The target is a GCN5-related N-acetyltransferase from Terriglobia.

Target sequence: MEIGFRKAQAEDLAFARNLYFETMRWMIERLFGWDQAREEAYFIGFFRLDEVRIITVDNRDVGWIQERLEGTSIDLGSLYVIPAMQRQGIGTQVLQMLLARARSQSKTITLAVVKINPALQLYARHGFRITHEDAYKFYMRADPRFPDKRTVG

Starting minibinder sequence: SPKVEVDVKIKDGKITVTIEVNGKKVTVTAPVKDKSIADLLQALADLFRRHGFKAEIYGRVLMIKVGDKAVYISVDEDIEKAQALVVPIEKN

Modelled complex:
């Protein structure tokens, strides 16, 4: 099983949108209720093609990530994997690849996750720690150069 | 149901939006220089309204109702790139 990335193109917009809604709808409905126009506007408002890579497994599109460099930190805005691939550890492997790349570049990674999102446990297991929160989200940070801060090397 | 396509581009200090419905095109163009995003989206909304479309603004996103579909348009913070999405309108 070969995990790869490719730059997103305009044709990938529908795939990214559909996967985002498929993944997030139950959480949005539970927290805010669903308004189609509001959610379409929200998606197109944050989504930037030049920040997006498509996740591939054996040359098949299985998900997408969105990342923005902010100084010495990489803000991981989005990481989505299609349901058919979620039980195969793709999310874990992608996250490990992103952390290894950030380590090689001497960068940290930050993200925000809705408090009821099961992905919170995945991030916590990989060294992300909560730095602050609001009513609905945890904001987390990982420094892959110094895992757990207890040892170096 | 009608086939709706959209093209949006920013070039030479102008934003151009083309909506095609079953092969027939409506194109609007507005200057982008010295405009806030809010003023730009309002200008585009007004232009589409003059062509008979219902248009609404949701924050920094313009929505244009085209038959049974909605066209959503946004620009980046520097008004250098634009994105568009066409979706069916669903009833709640």
């Amino acid at each position: 099983m070969e995990i790869g990335f490719r730059k997103a193109q305009a044709e990938d917009l529908a795939f990214a949108r559909n996967l985002y809604f498929e993944t997030m709808r139950w959480m949005i409905e539970r927290l805010f209720g669903w308004d189609q126009a509001r959610e379409e506007a929200y998606f197109i408002g944050f989504f930037r093609l030049d920040e997006v890579r498509i996740i591939t497994v054996d040359n098949r599109d299985v998900g997408w990530i969105q990342e923005r460099l902010e100084g010495t930190s990489i803000d991981l805005g989005s990481l989505y994997v299609i349901p058919a691939m979620q039980r195969q550890g793709i999310g874990t492997q992608v996250l490990q690849m992103l952390l290894a790349r950030a380590r090689s570049q001497s960068k940290t990674i930050t993200l925000a996750v809705v408090k009821i999102n099961p992905a919170l446990q995945l991030y916590a297991r990989h060294g992300f720690r909560i730095t602050h929160e609001d009513a609905y989200k945890f904001y987390m940070r990982a420094d892959p150069r110094f895992p757990d801060k207890r040892t170096v090397g | 149901s009608p086939k709706v396509e959209v093209d949006v581009k920013i070039k030479d200090g102008k934003i151009t939006v083309t909506i095609e419905v079953n092969g027939k095109k409506v194109t609007v163009t507005a200057p982008v220089k010295d405009k806030s995003i809010a003023d730009l989206l309002q200008a585009l909304a007004d232009l589409f309204r003059r062509h008979g479309f219902k248009a609404e603004i949701y924050g920094r996103v313009l929505m244009i109702k085209v038959g049974d579909k909605a066209v959503y348009i946004s620009v980046d913070e520097d008004i250098e790139k634009a994105q568009a999405l066409v979706v069916p309108i669903e009833k709640n």

All structures and binding effects described here are predicted by computation, not measured.

Q: What does Asp34Gly do in a loop of the binder?

A: Predicted affinity is essentially unchanged. Neither aspartate nor glycine keeps a steady contact with the target here. Elsewhere, binder Glu90 comes to rest against target Gln36, with no evident benefit. The starting design remains the running best.

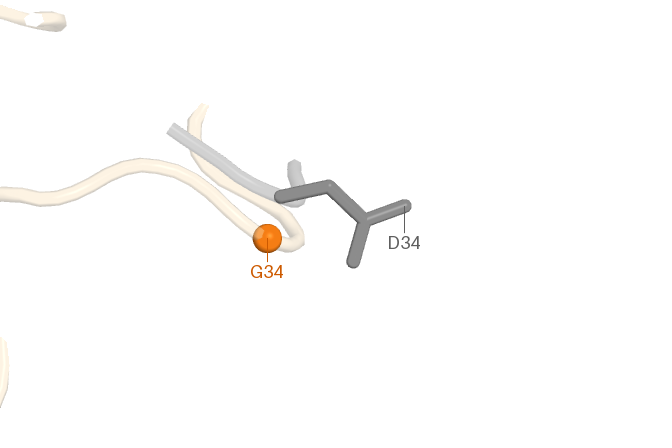
Asp34Gly, with no target residue near enough to draw; close-ups show the old side chain in gray, the new one in orange and target residues in blue. Here and below, any dashes link polar atoms that lie close in one sampled model; the description keeps to bonds found in a majority of the models.

Q: How does the binder take Val61Gln, on its fifth strand?

A: Predicted affinity falls. Valine lies against Ala41 and Ile44 on a target helix, while the mutant cannot be placed reliably on the target. A longer, polar side chain probably suits this small nonpolar patch poorly, so valine stays.

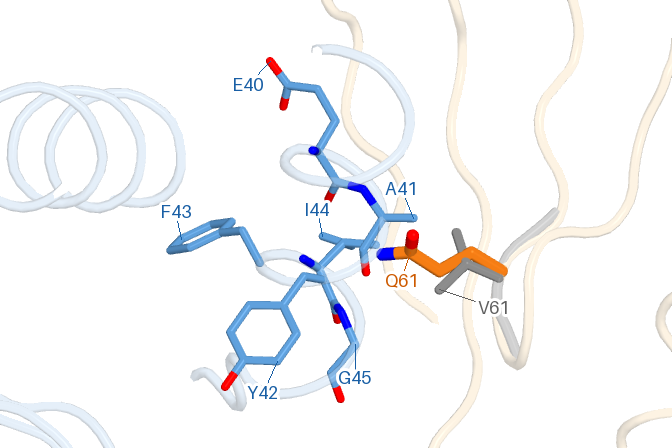
Val61Gln, overlaid on the earlier design's pose, with target residues Glu40 through Gly45.

Q: What about Tyr72Lys, on the sixth strand?

A: The predicted effect is negative. Tyrosine covers target Glu40 and Ala41, and with lysine the binding arrangement becomes uncertain. Although lysine could in principle pair with Glu40, its flexible chain may be a poor substitute for tyrosine's broad ring.

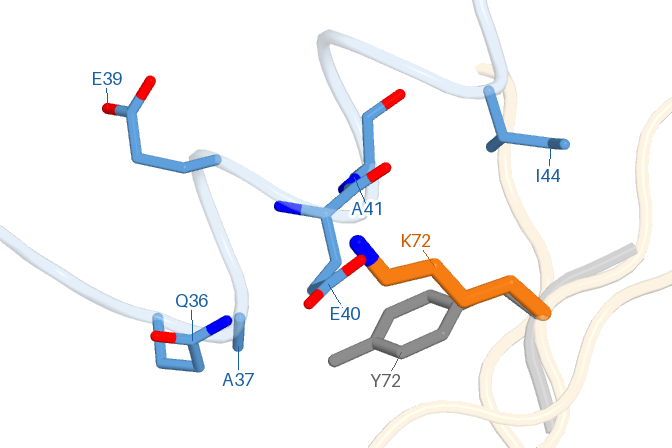
Tyr72Lys, overlaid on the earlier design's pose, with target Gln36, Ala37, Glu39, Glu40, Ala41 and Ile44.

Q: On the seventh strand, what follows from Leu85Glu?

A: This replacement is expected to hurt. Leucine nestles among target Leu13, Arg17 and Ile44, and the mutant has no dependable docking position. Arg17 might seem a partner for an acid, but the other neighbors are hydrophobic, and burying a charge among them is probably costly.

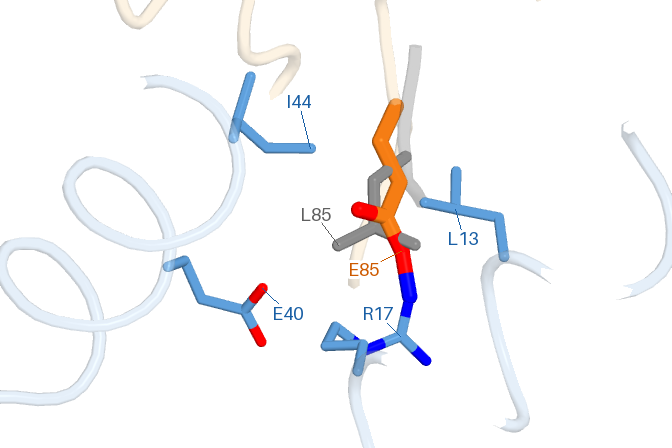
Leu85Glu, with target Leu13, Arg17, Glu40 and Ile44.

Q: How does Tyr72Thr compare with the running best?

A: Affinity is predicted to fall. Where tyrosine touched target Glu40 and Ala41, threonine leaves the fit unresolved. It retains a hydroxyl but has far less reach and surface, which suggests that a hydroxyl alone is not enough.

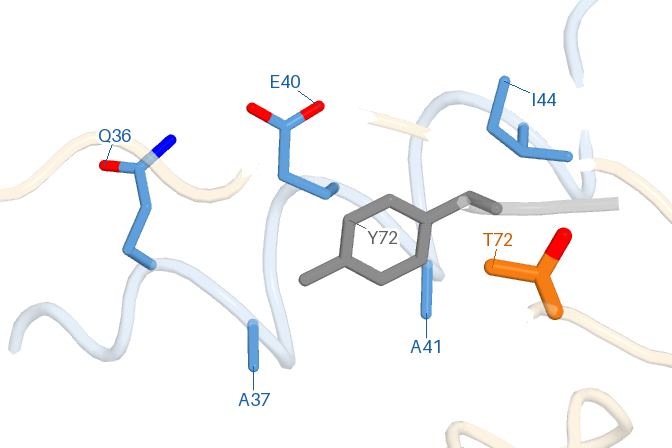
Tyr72Thr, with target Gln36, Ala37, Glu40, Ala41 and Ile44.

Q: What happens with Gln83Asp, on the seventh strand?

A: The mutant's predicted affinity falls. Glutamine hydrogen-bonds to the backbone of target Phe47 and Leu49 and leans on Arg48, whereas no trustworthy complex emerges with aspartate. Being shorter and lacking an amide to donate hydrogen bonds, aspartate probably cannot reproduce that backbone grip, even with an arginine nearby.

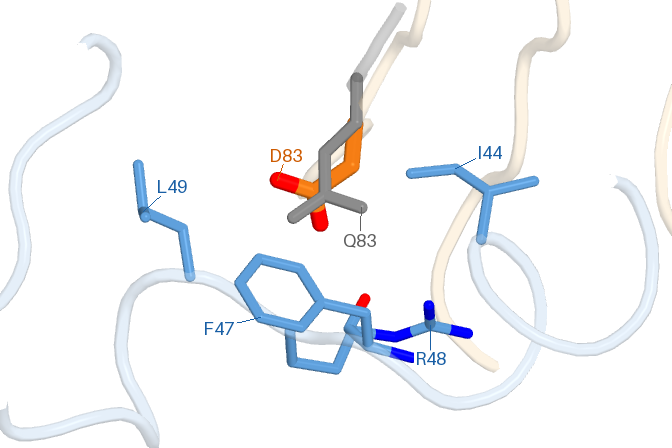
Gln83Asp, with target Ile44, Phe47, Arg48 and Leu49.

Q: And if the replacement is Tyr72Glu?

A: Its predicted effect is negative. Tyrosine's contacts with target Glu40 and Ala41 give way to an uncertain placement. Repulsion from Glu40 may contribute, but positive and neutral replacements also lose ground, so the missing tyrosine is the simpler explanation.

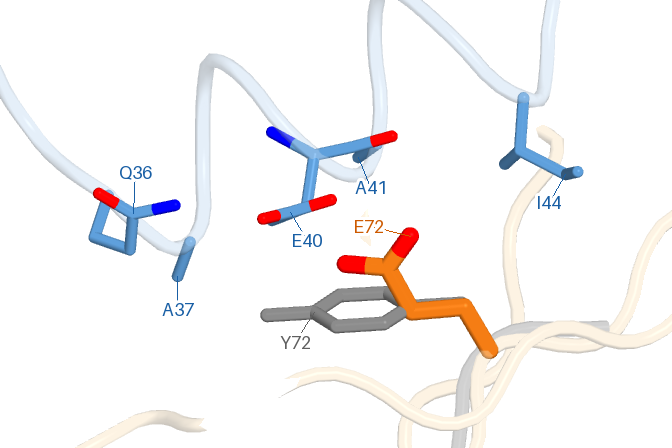
Tyr72Glu, overlaid on the earlier design's pose, with target Gln36, Ala37, Glu40, Ala41 and Ile44.

Q: What does Ser74Leu do on the sixth strand?

A: It is expected to hurt binding. Serine sits against target Ile44 and hydrogen-bonds to its backbone. Leucine cannot make that side-chain bond and needs more room, either of which could explain why the mutant finds no convincing fit. The starting design is still the running best.

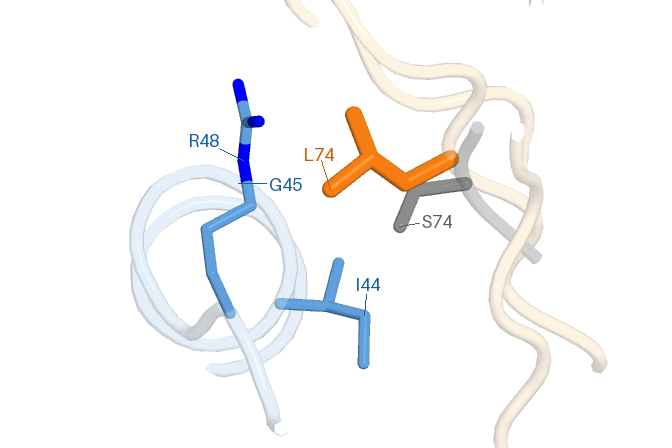
Ser74Leu, with target Ile44, Gly45 and Arg48.

Q: What comes of Lys81Met, in the loop before the seventh strand?

A: Predicted affinity rises sharply. Lysine forms a salt bridge with target Asp50, while methionine only grazes Asp50 and Arg48. Elsewhere, binder Arg60 gains a hydrogen bond to the backbone of target Gly45, and binder Tyr72 gains contact with target Ala37 and Ile44.

An exposed salt bridge is often worth little, because water competes for both partners. Removing a positive charge near target Arg48 may also let the binder settle better, though that is an inference. This mutant becomes the running best.

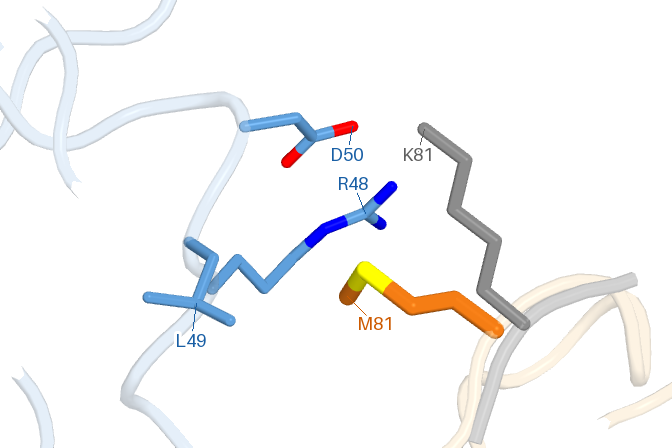
Lys81Met, with target Arg48, Leu49 and Asp50.

Q: With Met81 in place, what does Tyr72Phe do?

A: The predicted effect is strongly negative. Tyrosine now spans target Ala37, Glu40 and Ile44, yet with phenylalanine the complex cannot be modelled with confidence. Only the hydroxyl has gone, so the position seems to need ring and hydroxyl together. No hydrogen bond from that hydroxyl to the target is seen, leaving its role unexplained.

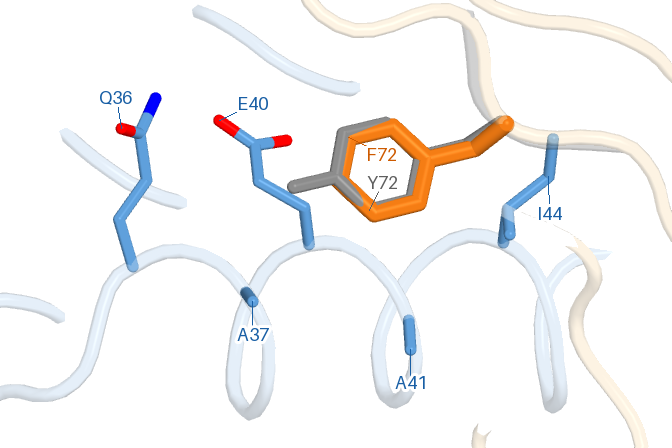
Tyr72Phe, overlaid on the earlier design's pose, with target Gln36, Ala37, Glu40, Ala41 and Ile44.

Q: What is the effect of Glu90Pro, in the loop at the binder's C-terminal end?

A: Predicted affinity falls steeply. In the running best, Glu90 forms a salt bridge with target Arg25, hydrogen-bonds to Trp34, and meets Gln36 through both close contact and a backbone hydrogen bond. The mutant's position on the target is unclear. Proline has neither a carboxylate nor a backbone NH, so it probably cannot sustain this network.

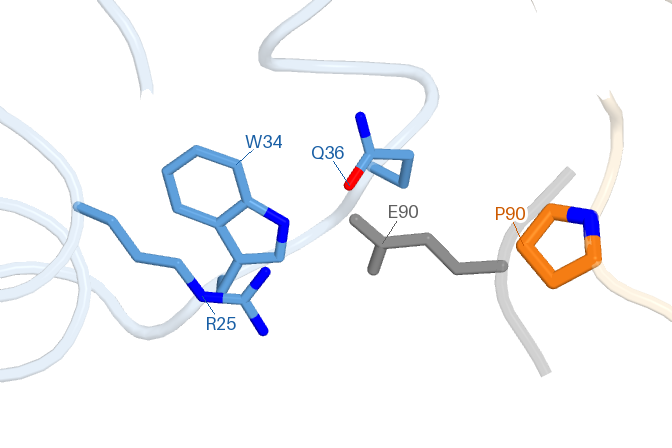
Glu90Pro, with target Arg25, Trp34 and Gln36.

Q: What about Ile79Lys, in the same loop as binder Met81?

A: This replacement is expected to help. Neither residue touches the target steadily, and binder Arg60 actually loses its hydrogen bond to the backbone of target Gly45, so the contacts do not explain the gain. Lysine may simply suit a water-facing loop better than isoleucine. The mutant, carrying Met81 and Lys79, becomes the running best.

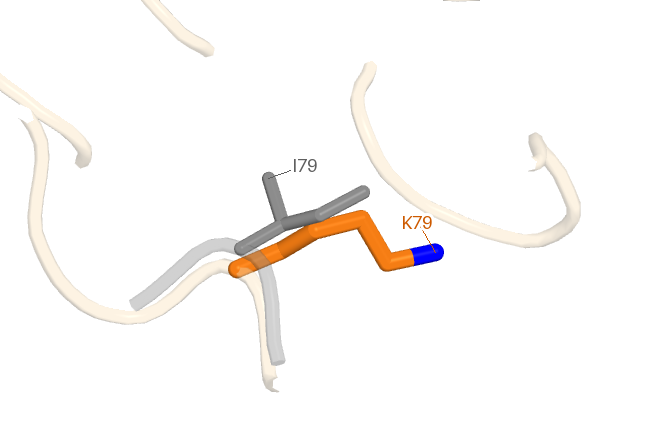
Ile79Lys, with no target residue near enough to draw.

Q: What does Glu90Pro do now that Lys79 is present?

A: Again, the predicted effect is strongly negative. Proline still touches target Gln36, but the salt bridge to Arg25 and the hydrogen bonds to Trp34 and Gln36 are gone. Binder Pro88 also loses its backbone hydrogen bond to target Gln36, and binder Tyr72 shifts from target Ala37 to Ala41. Glu90 appears to anchor more than its own corner of the interface.

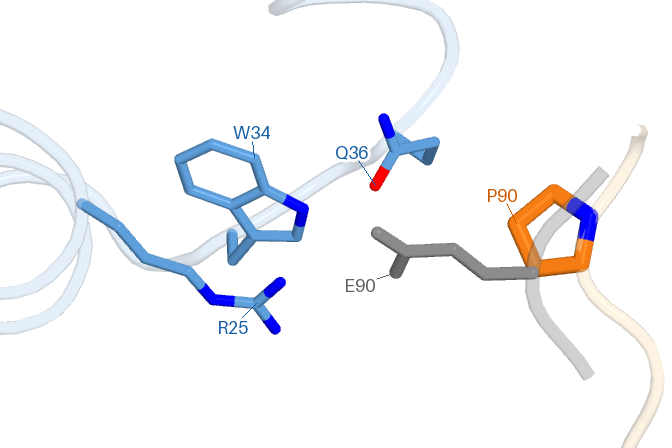
Glu90Pro in the Lys79 design, with target Arg25, Trp34 and Gln36.

Q: How does Glu90Phe fare?

A: It is expected to hurt a great deal. Glutamate's links to target Arg25, Trp34 and Gln36 give way to a complex with no well-defined arrangement. An aromatic ring can stack against arginine or tryptophan, but here that apparently cannot replace a charged hydrogen-bond acceptor.

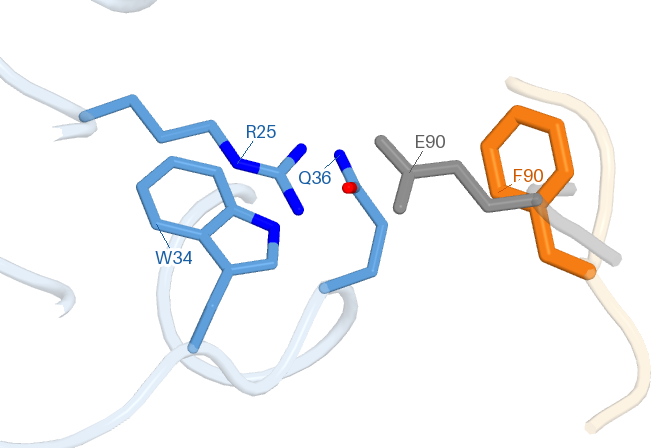
Glu90Phe, with target Arg25, Trp34 and Gln36.

Q: One position earlier in that loop, what does Ile89Leu do?

A: Predicted affinity falls a long way. Isoleucine only brushes target Gln36, and leucine makes no lasting contact. The larger losses lie elsewhere: binder Glu90 gives up its salt bridge to target Arg25, binder Pro88 its backbone bond to target Gln36, and binder Tyr72 its contact with target Ala37. Isoleucine branches close to the backbone and favors an extended chain, so it may hold its neighbors in position.

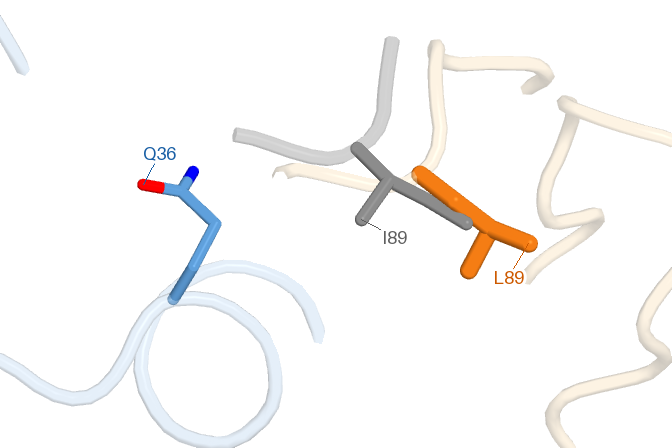
Ile89Leu, with target Gln36.

Q: What happens with Glu90Tyr?

A: The predicted effect is large and negative. Tyrosine rests on target Gln36 but keeps none of glutamate's polar bonds to Arg25, Trp34 or Gln36. As with proline, binder Pro88 loses its bond to target Gln36, and binder Tyr72 trades target Ala37 for Ala41. Every replacement tried here removes the carboxylate, which is the likely common cause.

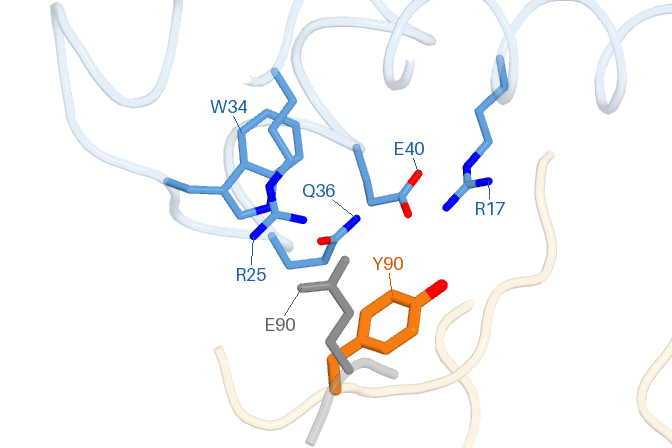
Glu90Tyr, with target Arg17, Arg25, Trp34, Gln36 and Glu40.

The best design overall carries Lys81Met and Ile79Lys. Its interface is modelled with confidence, and its predicted affinity is far above that of the start.

Final sequence: SPKVEVDVKIKDGKITVTIEVNGKKVTVTAPVKDKSIADLLQALADLFRRHGFKAEIYGRVLMIKVGDKAVYISVDEDKEMAQALVVPIEKN

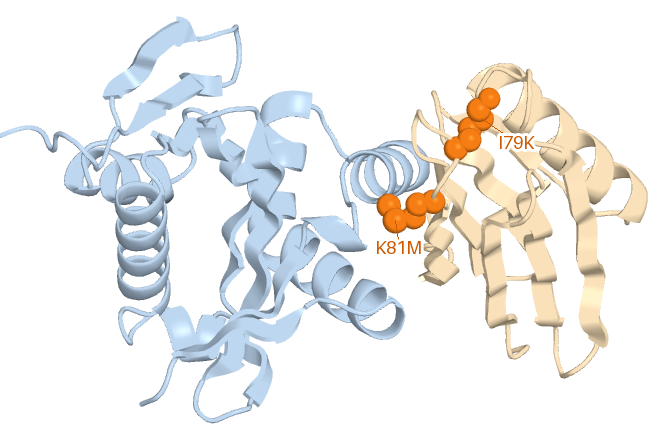
The final complex, with the target in pale blue, the binder in pale orange and the side chains that differ from the start as orange spheres.

What, then, does this target want? The predictions favor a binder whose strands cover the target helix around Ala37, Glu40, Ala41 and Ile44. That calls for a small nonpolar residue like valine at binder position 61, tyrosine specifically at 72, and a hydrophobic residue like leucine at 85, which also reaches target Leu13, Arg17 and Phe43. Binder Tyr58 and Val87 add to this surface, though neither was varied.

Polar anchors flank that core. On one side, the predictions favor a small hydrogen-bonding serine at binder position 74 and a glutamine at 83 to engage the target backbone at Ile44, Phe47 and Leu49. Nearby, methionine is preferred to lysine at 81, where it lies against target Arg48, which also pairs with binder Asp76. On the other side, they favor glutamate at 90 for target Arg25, Trp34 and Gln36, supported by binder Ile89 and the backbone of Pro88. Away from the contact surface, lysine is preferred to isoleucine at 79.

The predictions argue against polar or charged replacements at 61 and 85, bulk at 74, a short acid at 83, and removing the carboxylate at 90. They also warn that swaps as modest as Tyr72Phe and Ile89Leu can be very costly.